Scientist: How does a small helical binder hold a site that offers both polar loops, rich in serine and threonine, and a greasy patch of tryptophan and leucine? The target is a flavodoxin/nitric oxide synthase from Propioniciclava sp., possibly just one domain of it.

Target sequence: MHIALIAETHFGNTAEIADALAAGARQTGATVTRVDAAATHLPPGTDLLVLAAPTHSGGLSTPRSRAQAVSQGAPESGRGVREWIAGAQLPDGLPAHAVATVTGPHSGSASRAIVELLNRRGLTATSRGDFAVAGTRGPLVEGEITRAREVGRVLAGGGVPTPVPAPVARRSPRRGWLARLLG

Starting minibinder, 66 residues: MTKKEKKKARKDFRKEVTENIEDFKLYLKKSGIKELQGLSVEKILNKLTPDQIKELGEAFKDFRQN

Predicted structure:
Amino acid sequence: MHIALIAETHFGNTAEIADALAAGARQTGATVTRVDAAATHLPPGTDLLVLAAPTHSGGLSTPRSRAQAVSQGAPESGRGVREWIAGAQLPDGLPAHAVATVTGPHSGSASRAIVELLNRRGLTATSRGDFAVAGTRGPLVEGEITRAREVGRVLAGGGVPTPVPAPVARRSPRRGWLARLLG
Amino acid sequence: MTKKEKKKARKDFRKEVTENIEDFKLYLKKSGIKELQGLSVEKILNKLTPDQIKELGEAFKDFRQN
């Protein structure tokens, strides 16, 4: 199985999830190619597309939110996943999966935006998980790296009849009066 | 909090919300914070303690980028 993986990251959280997912998939013998956001074509023989993105204000990043990330110390990143989906040459009906980093169960998710955009392009896309971060600069919530690796193993057909772990978006804690308001 | 820290928390919150007002409205809606929906930034600043302002501002920053 040949997997193409595009991962957008600004503070490293989504890169960690993408790396864990790729490691899990490779444990089953799949190949995982990290596709540059500037690429317009997928590697020949791609069987599965996986997109990973951070959540910015409930959805995918914008040029403005990426500029704000740079002002906060993120590397220059250029285009995001939204722009990549719009410009890429994508085979009709290609199986696709979306994952995202999120701050909590009510924050919205970039993974749902990815699914909508990919399906508009004629792919068969599914959200495969939202992964909780403690804040903009991380860390990932305990257990999320392990969960991402298992998702990667399952996506690549690991041959083990193990259920795919449920998303843990509701596991992000809030403190004090704000936690009471958000509950 | 010291007087200096309280003043900074209010200044930082006012700046962040004013510059990202549509994101803040969305944040309040998605988070279900009904008590603050529809209030001006200045009314929110007068309604909340400085500790609450700081905590709300940090949560909003995390929501904007993660």
């Amino acid at each position: 199985m040949h997997i193409a993986l595009i991962a957008e990251t600004h503070f490293g959280n989504t890169a960690e999830i993408a790396d864990a997912l790729a490691a899990g998939a490779r444990q089953t013998g799949a190949t995982v190619t990290r596709v540059d956001a500037a690429a317009t074509h997928l590697p020949p023989g791609t069987d599965l597309l996986v997109l990973a993105a951070p959540t910015h204000s409930g959805g995918l990043s914008t040029p403005r939110s990426r500029a704000q990330a740079v002002s906060q110390g993120a590397p220059e990143s250029g285009r995001g996943v939204r722009e990549w989906i719009a410009g890429a040459q994508l085979p009709d009906g290609l199986p696709a999966h979306a994952v995202a980093t999120v701050t909590g169960p009510h924050s919205g998710s970039a993974s749902r935006a990815i699914v909508e955009l990919l399906n508009r392009r004629g792919l068969t896309a599914t959200s495969r998980g939202d992964f909780a971060v403690a804040g903009t600069r991380g860390p990932l919530v305990e257990g999320e790296i392990t969960r991402a690796r298992e998702v990667g193993r399952v996506l690549a057909g690991g041959g083990v009849p193990t259920p795919v772990p449920a998303p843990v978006a509701r596991r992000s804690p809030r403190r004090g009066w704000l936690a009471r308001l958000l509950g | 909090m010291t007087k200096k820290e309280k003043k900074k928390a209010r200044k930082d919150f006012r700046k962040e919300v004013t510059e990202n007002i549509e994101d803040f409205k969305l944040y309040l809606k998605k988070s279900g914070i009904k008590e603050l929906q529809g209030l001006s930034v200045e009314k929110i600043l007068n309604k909340l303690t400085p500790d609450q302002i700081k905590e709300l501002g940090e949560a909003f920053k995390d929501f904007r980028q993660n």

Colleague: Polar groups need partners when they leave water, while hydrocarbon surfaces need a close fit. Every structure and change in binding here is a prediction, not a measurement.

Scientist: What does Phe63→Thr do, in the binder's fourth helix?

Colleague: The calculation strongly disfavors it. Phe63 rests against target Ser57 and Ser107 and forms a backbone-to-backbone hydrogen bond with Ser57. With threonine, no reliable bound arrangement emerges. A short side chain probably cannot fill the ring's space.

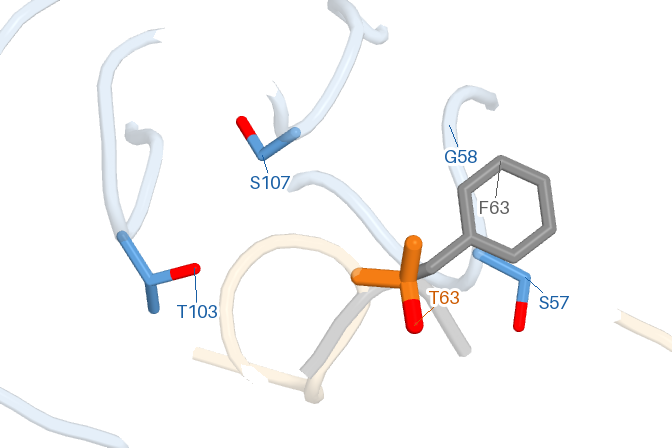
Phe63→Thr beside target Ser57 and Ser107, with the old side chain gray, the new one orange and target residues blue. Dashes in these pictures mark polar contacts in a single prediction; the discussion ignores those that don't recur across predictions.

Scientist: And Glu35→Met together with Phe63→Ser?

Colleague: Predicted binding is much weaker, and the binder's placement is uncertain. Loop residue Glu35 only grazes target Leu181 in the starting design. Losing the ring is the likelier cause, given the threonine result, though this pair cannot separate the edits.

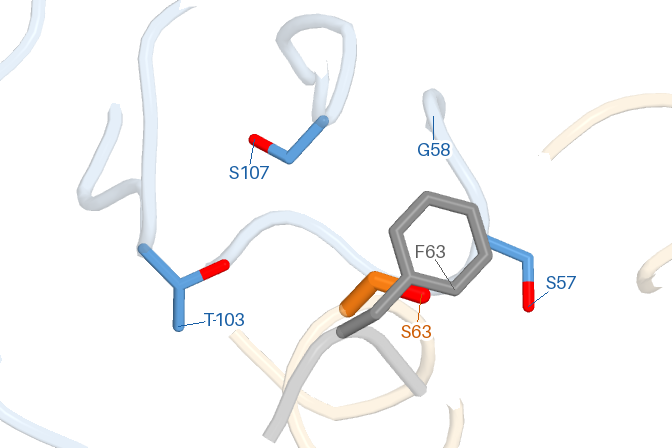
Phe63→Ser near target Ser57, Gly58, Thr103 and Ser107.

Scientist: What about Ser31→Thr with Lys61→Met?

Colleague: The calculation favors this candidate, which becomes the incumbent. In the second helix, Ser31 hardly reaches target Leu182, whereas threonine, with its extra methyl, packs against it. Met61 keeps lysine's backbone hydrogen bond to target Thr136. Binder Asp62 also gains contact with target Thr103, while the terminal Asn66 shifts toward target Pro54 and gives up some contacts with Thr55 and Thr101. Neither edit can take sole credit.

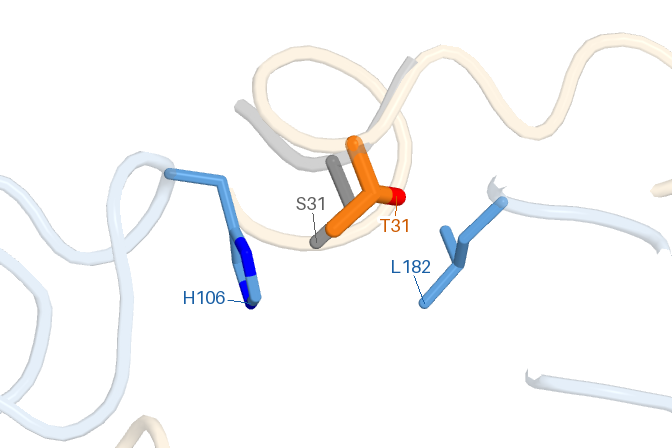
Ser31→Thr beside target His106 and Leu182.

Scientist: From that incumbent, how does Asp23→Ile with Asn66→Lys fare?

Colleague: It is heavily disfavored by the calculation, with no dependable complex. Asp23, in the second helix, hydrogen-bonds to target Ser57, which isoleucine's side chain cannot do. Asn66 nestles among target Pro54, Thr103 and Val133, bonding to Thr101 and the Thr55 backbone. A long, charged lysine may fit badly there, but either edit could be responsible.

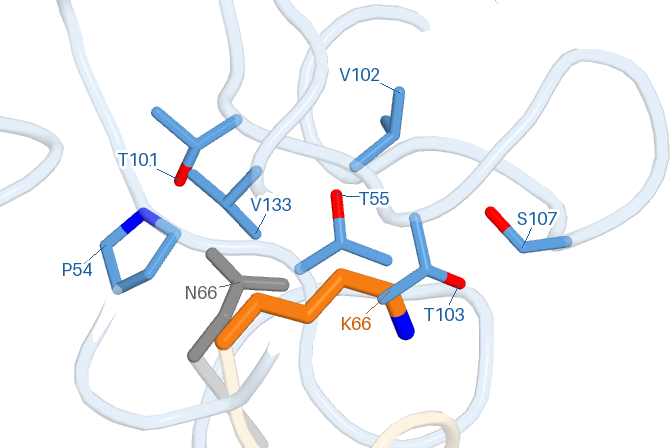
Asn66→Lys among target Pro54, Thr55, Thr101, Thr103 and Val133.

Scientist: Suppose Asp62→Glu is paired with Asn66→Val.

Colleague: Predicted binding is far weaker, and the docking is unreliable. Asp62 lies against target Thr103 and Gly135 and hydrogen-bonds to both the backbone and side chain of Thr136. Glutamate keeps the charge but may overreach those partners, while valine lacks the hydrogen-bonding amide of Asn66. Their effects cannot be untangled.

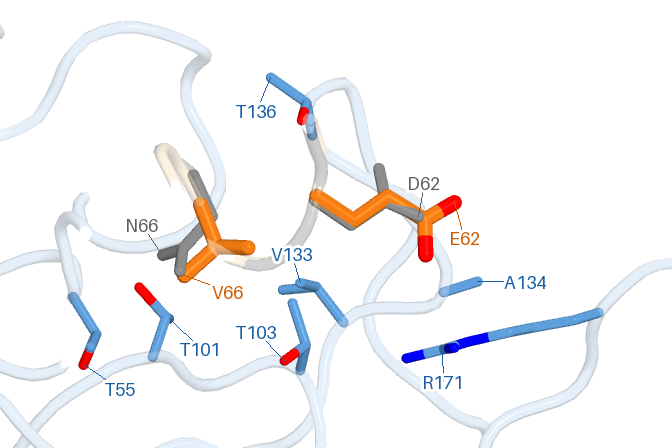
Asp62→Glu and Asn66→Val near target Thr55, Thr101, Thr103 and Thr136.

Scientist: What happens with the binder's Arg64→Met?

Colleague: The calculation disfavors it. Methionine preserves the backbone bond to target Ser57 but loses arginine's hydrogen bond to target Gln68. Nearby, binder Met61 and Asp62 lose their backbone bonds to target Thr136 and Thr103, respectively. The polar tip may help seat this end of the fourth helix.

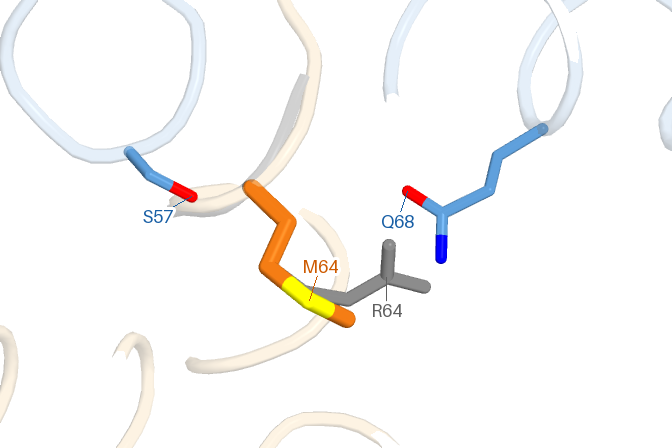
Binder Arg64→Met beside target Ser57 and Gln68.

Scientist: And the aromatic exchanges Tyr27→Phe and Phe63→Tyr, together?

Colleague: Predicted binding is much weaker. Tyr27, in the second helix, brushes target Leu178, and phenylalanine makes no lasting contact. Tyr63 retains the contacts with target Ser57 and Ser107, though binder Asp62 loses target Thr103 and binder Asn66 shifts. The added hydroxyl might be poorly accommodated, but the contacts neither explain so large a drop nor say which edit causes it.

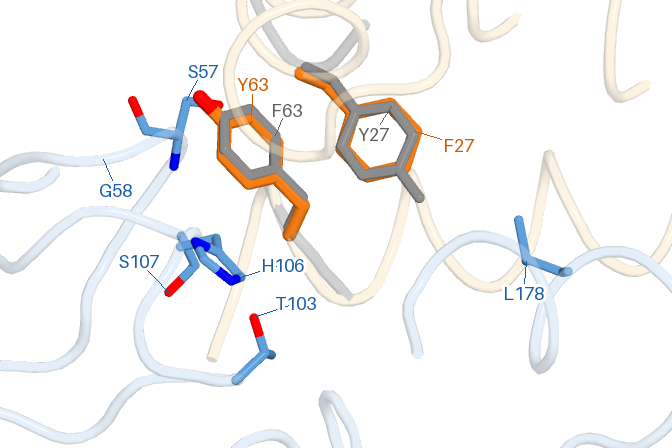
Tyr27→Phe and Phe63→Tyr with target Ser57, Ser107 and Leu178.

Scientist: How about Leu48→Gln, in the loop before the fourth helix?

Colleague: The calculation disfavors that by a wide margin. Both side chains lie against target Trp177, and binder Asp62 again loses target Thr103. A polar amide is probably a poor substitute for hydrocarbon against the indole ring, even though contact persists. It might also unsettle the binder's own packing.

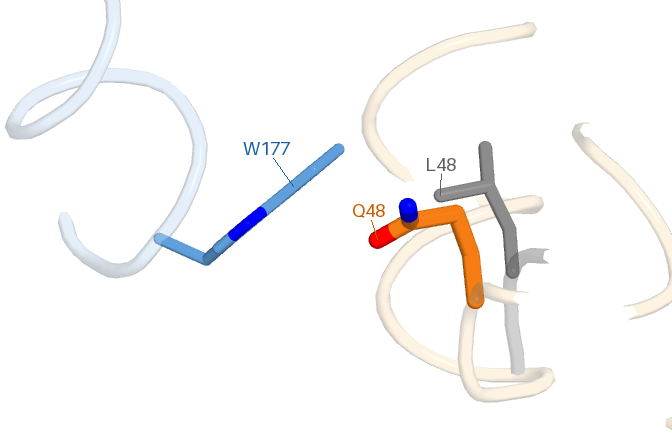
Leu48→Gln beside target Trp177.

Scientist: What does Thr31→Ala do?

Colleague: Predicted binding is essentially unchanged, so the incumbent keeps Thr31. Alanine only skims target His106 and Leu182, giving up threonine's packing on the leucine. That contact seems to matter little, which hints that Met61 contributes to the earlier gain, although it is never assessed alone.

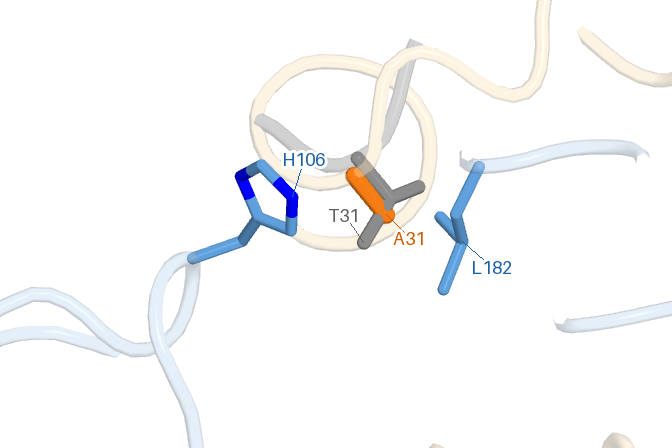
Thr31→Ala near target His106 and Leu182.

Scientist: And Gln65→Leu, in the binder's tail?

Colleague: Predicted binding is stronger, and this candidate is the new incumbent. Glutamine lies against target Phe11, His56 and Ala69. Leucine instead settles along the target helix bearing Ser65, Gln68 and Ala69, keeping the backbone bond to target Thr136. Binder Asn66 gains a backbone bond to target His56, while binder Arg64 loses its own to Ser57. Leucine plausibly covers the helix's carbon surface without the cost of pulling an amide out of water.

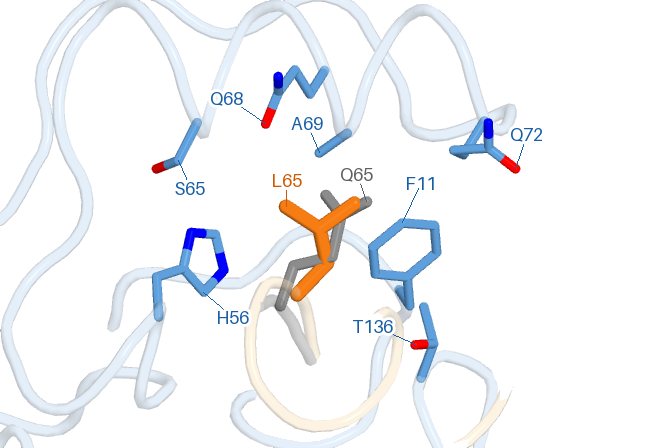
Gln65→Leu among target Phe11, His56, Ser65, Gln68 and Ala69.

Scientist: From there, what about Leu65→Ala?

Colleague: It is disfavored by the calculation. Alanine keeps the backbone bond to target Thr136 and touches His56, but leaves the Ser65, Gln68 and Ala69 surface. Binder Met61 also loses the packing on target Gln72 that it has in the incumbent. Being nonpolar is apparently not enough, and the side chain needs reach as well.

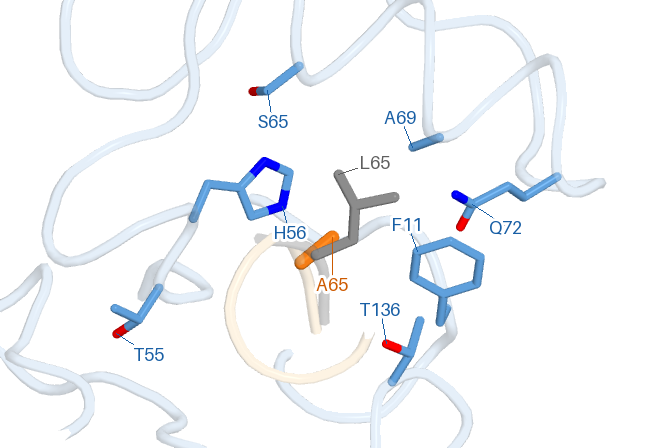
Leu65→Ala near target His56, Ser65, Ala69 and Thr136.

Scientist: How does the binder do with Glu19→Leu and Arg64→Tyr?

Colleague: Its predicted binding is weaker. Position 19, in the first helix, keeps its backbone bond to the target's own Arg64. Binder Tyr64 packs against target Ser65 and Gln68 but lacks the hydrogen bond to Gln68, and binder Met61 leaves target Gln72. Packing may not make up for that bond, though removing a negative charge near a target arginine could also cost something.

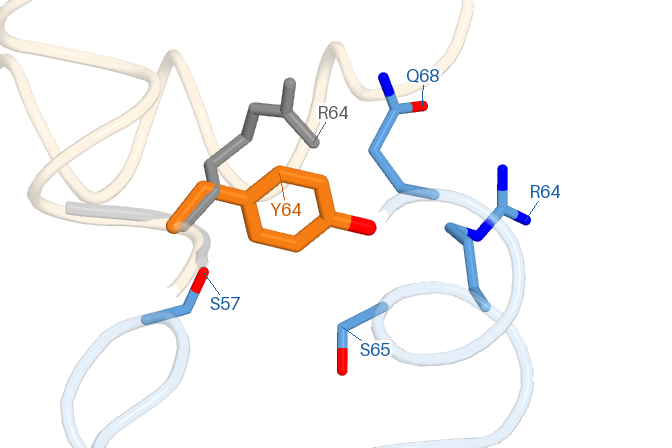
Binder Arg64→Tyr near target Ser57, Arg64, Ser65 and Gln68.

Scientist: And with Glu55→Lys and Arg64→His?

Colleague: The calculation disfavors the pair. Binder Glu55, in the fourth helix, packs on target Leu178 and bonds to its backbone, whereas lysine moves to Leu182. Binder Thr31 and Ile33 lose that leucine, and binder Asp23 loses its bond to target Ser57. His64 hydrogen-bonds to both Ser57 and Gln68, so retaining the Gln68 bond does not guarantee a good outcome. The charge reversal may be at fault, but it is not isolated.

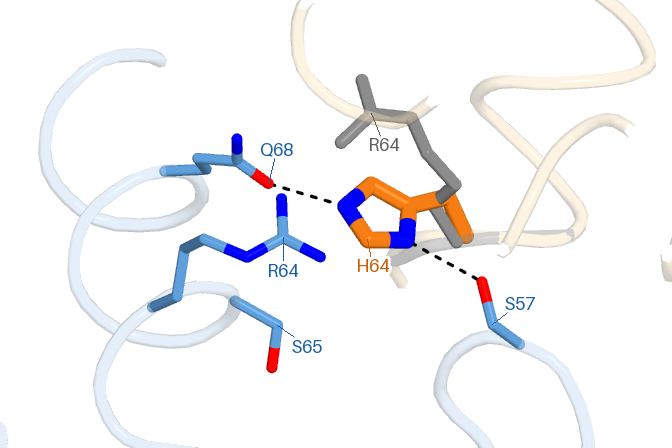
Binder Arg64→His near target Ser57, Arg64, Ser65 and Gln68.

Scientist: What about the binder's Arg64→Gly on its own?

Colleague: Predicted binding is far weaker, and no trustworthy complex forms. Glycine has no side chain to reach target Gln68, and it loosens the backbone. Since methionine also loses that bond at a smaller cost, flexibility or lost bulk probably adds to the damage.

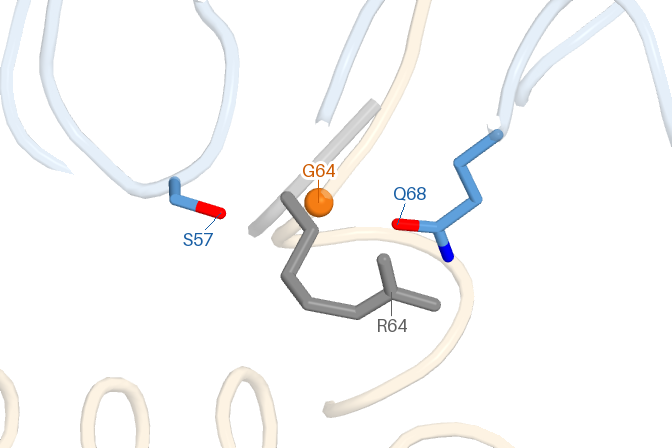
Binder Arg64→Gly near target Ser57 and Gln68.

Scientist: And Asn66→Thr?

Colleague: That candidate is disfavored by the calculation. Threonine still hydrogen-bonds to target Thr101 and the Thr55 backbone. However, it trades packing on target Pro54 and Thr103 for Val133, and its backbone bonds to Asn13 instead of His56. Binder Asp62 also loses its backbone bond to target Thr103. Asparagine's shape seems to matter along with its polarity.

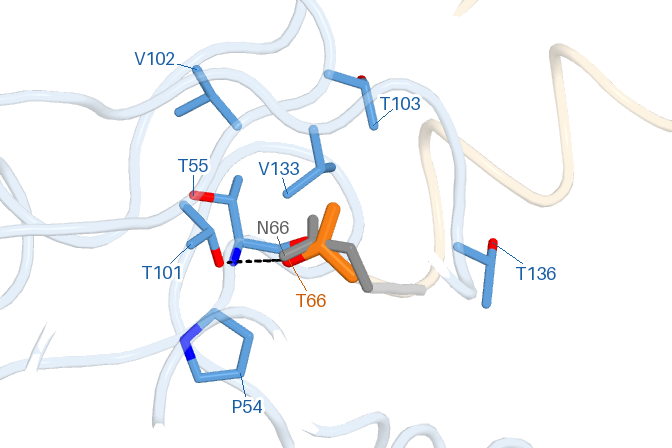
Asn66→Thr among target Pro54, Thr55, Thr101, Thr103 and Val133.

Scientist: Which design comes out best overall?

Colleague: The incumbent carrying Ser31→Thr, Lys61→Met and Gln65→Leu. Its predicted binding is much stronger than the starting design's, and its interface is modelled with confidence.

Final sequence: MTKKEKKKARKDFRKEVTENIEDFKLYLKKTGIKELQGLSVEKILNKLTPDQIKELGEAFMDFRLN

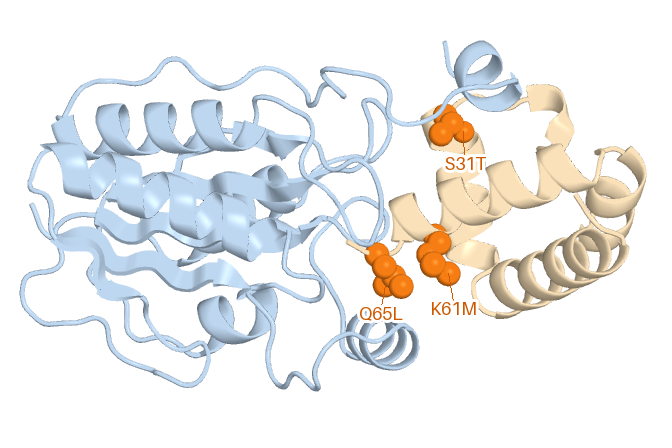
The whole final complex, with the target pale blue, the binder pale orange and side chains that differ from the start as orange spheres.

Scientist: So what does this target want from a binder?

Colleague: The predictions favor a closely fitted stretch at the binder's C-terminus. That means Phe63 against target Ser57 and Ser107, Arg64 reaching target Gln68, a leucine-sized hydrophobe at 65 along the target helix, and Asn66 bonding to target Thr55 and Thr101. Away from that stretch, they favor nonpolar Leu48 against target Trp177, while binder position 31 accepts threonine or alanine.

Other preferences rest on paired edits and are less certain. These are binder Met61 beside target Gln72, Asp23 at target Ser57, Glu55 at target Leu178, and Asp62, which bonds to target Thr136 and forms a salt bridge with target Arg174 in the final model.

The predictions argue against shrinking binder residues 63 or 65, replacing the binder's Arg64 or Asn66, and putting a polar amide at position 48 against the target's tryptophan.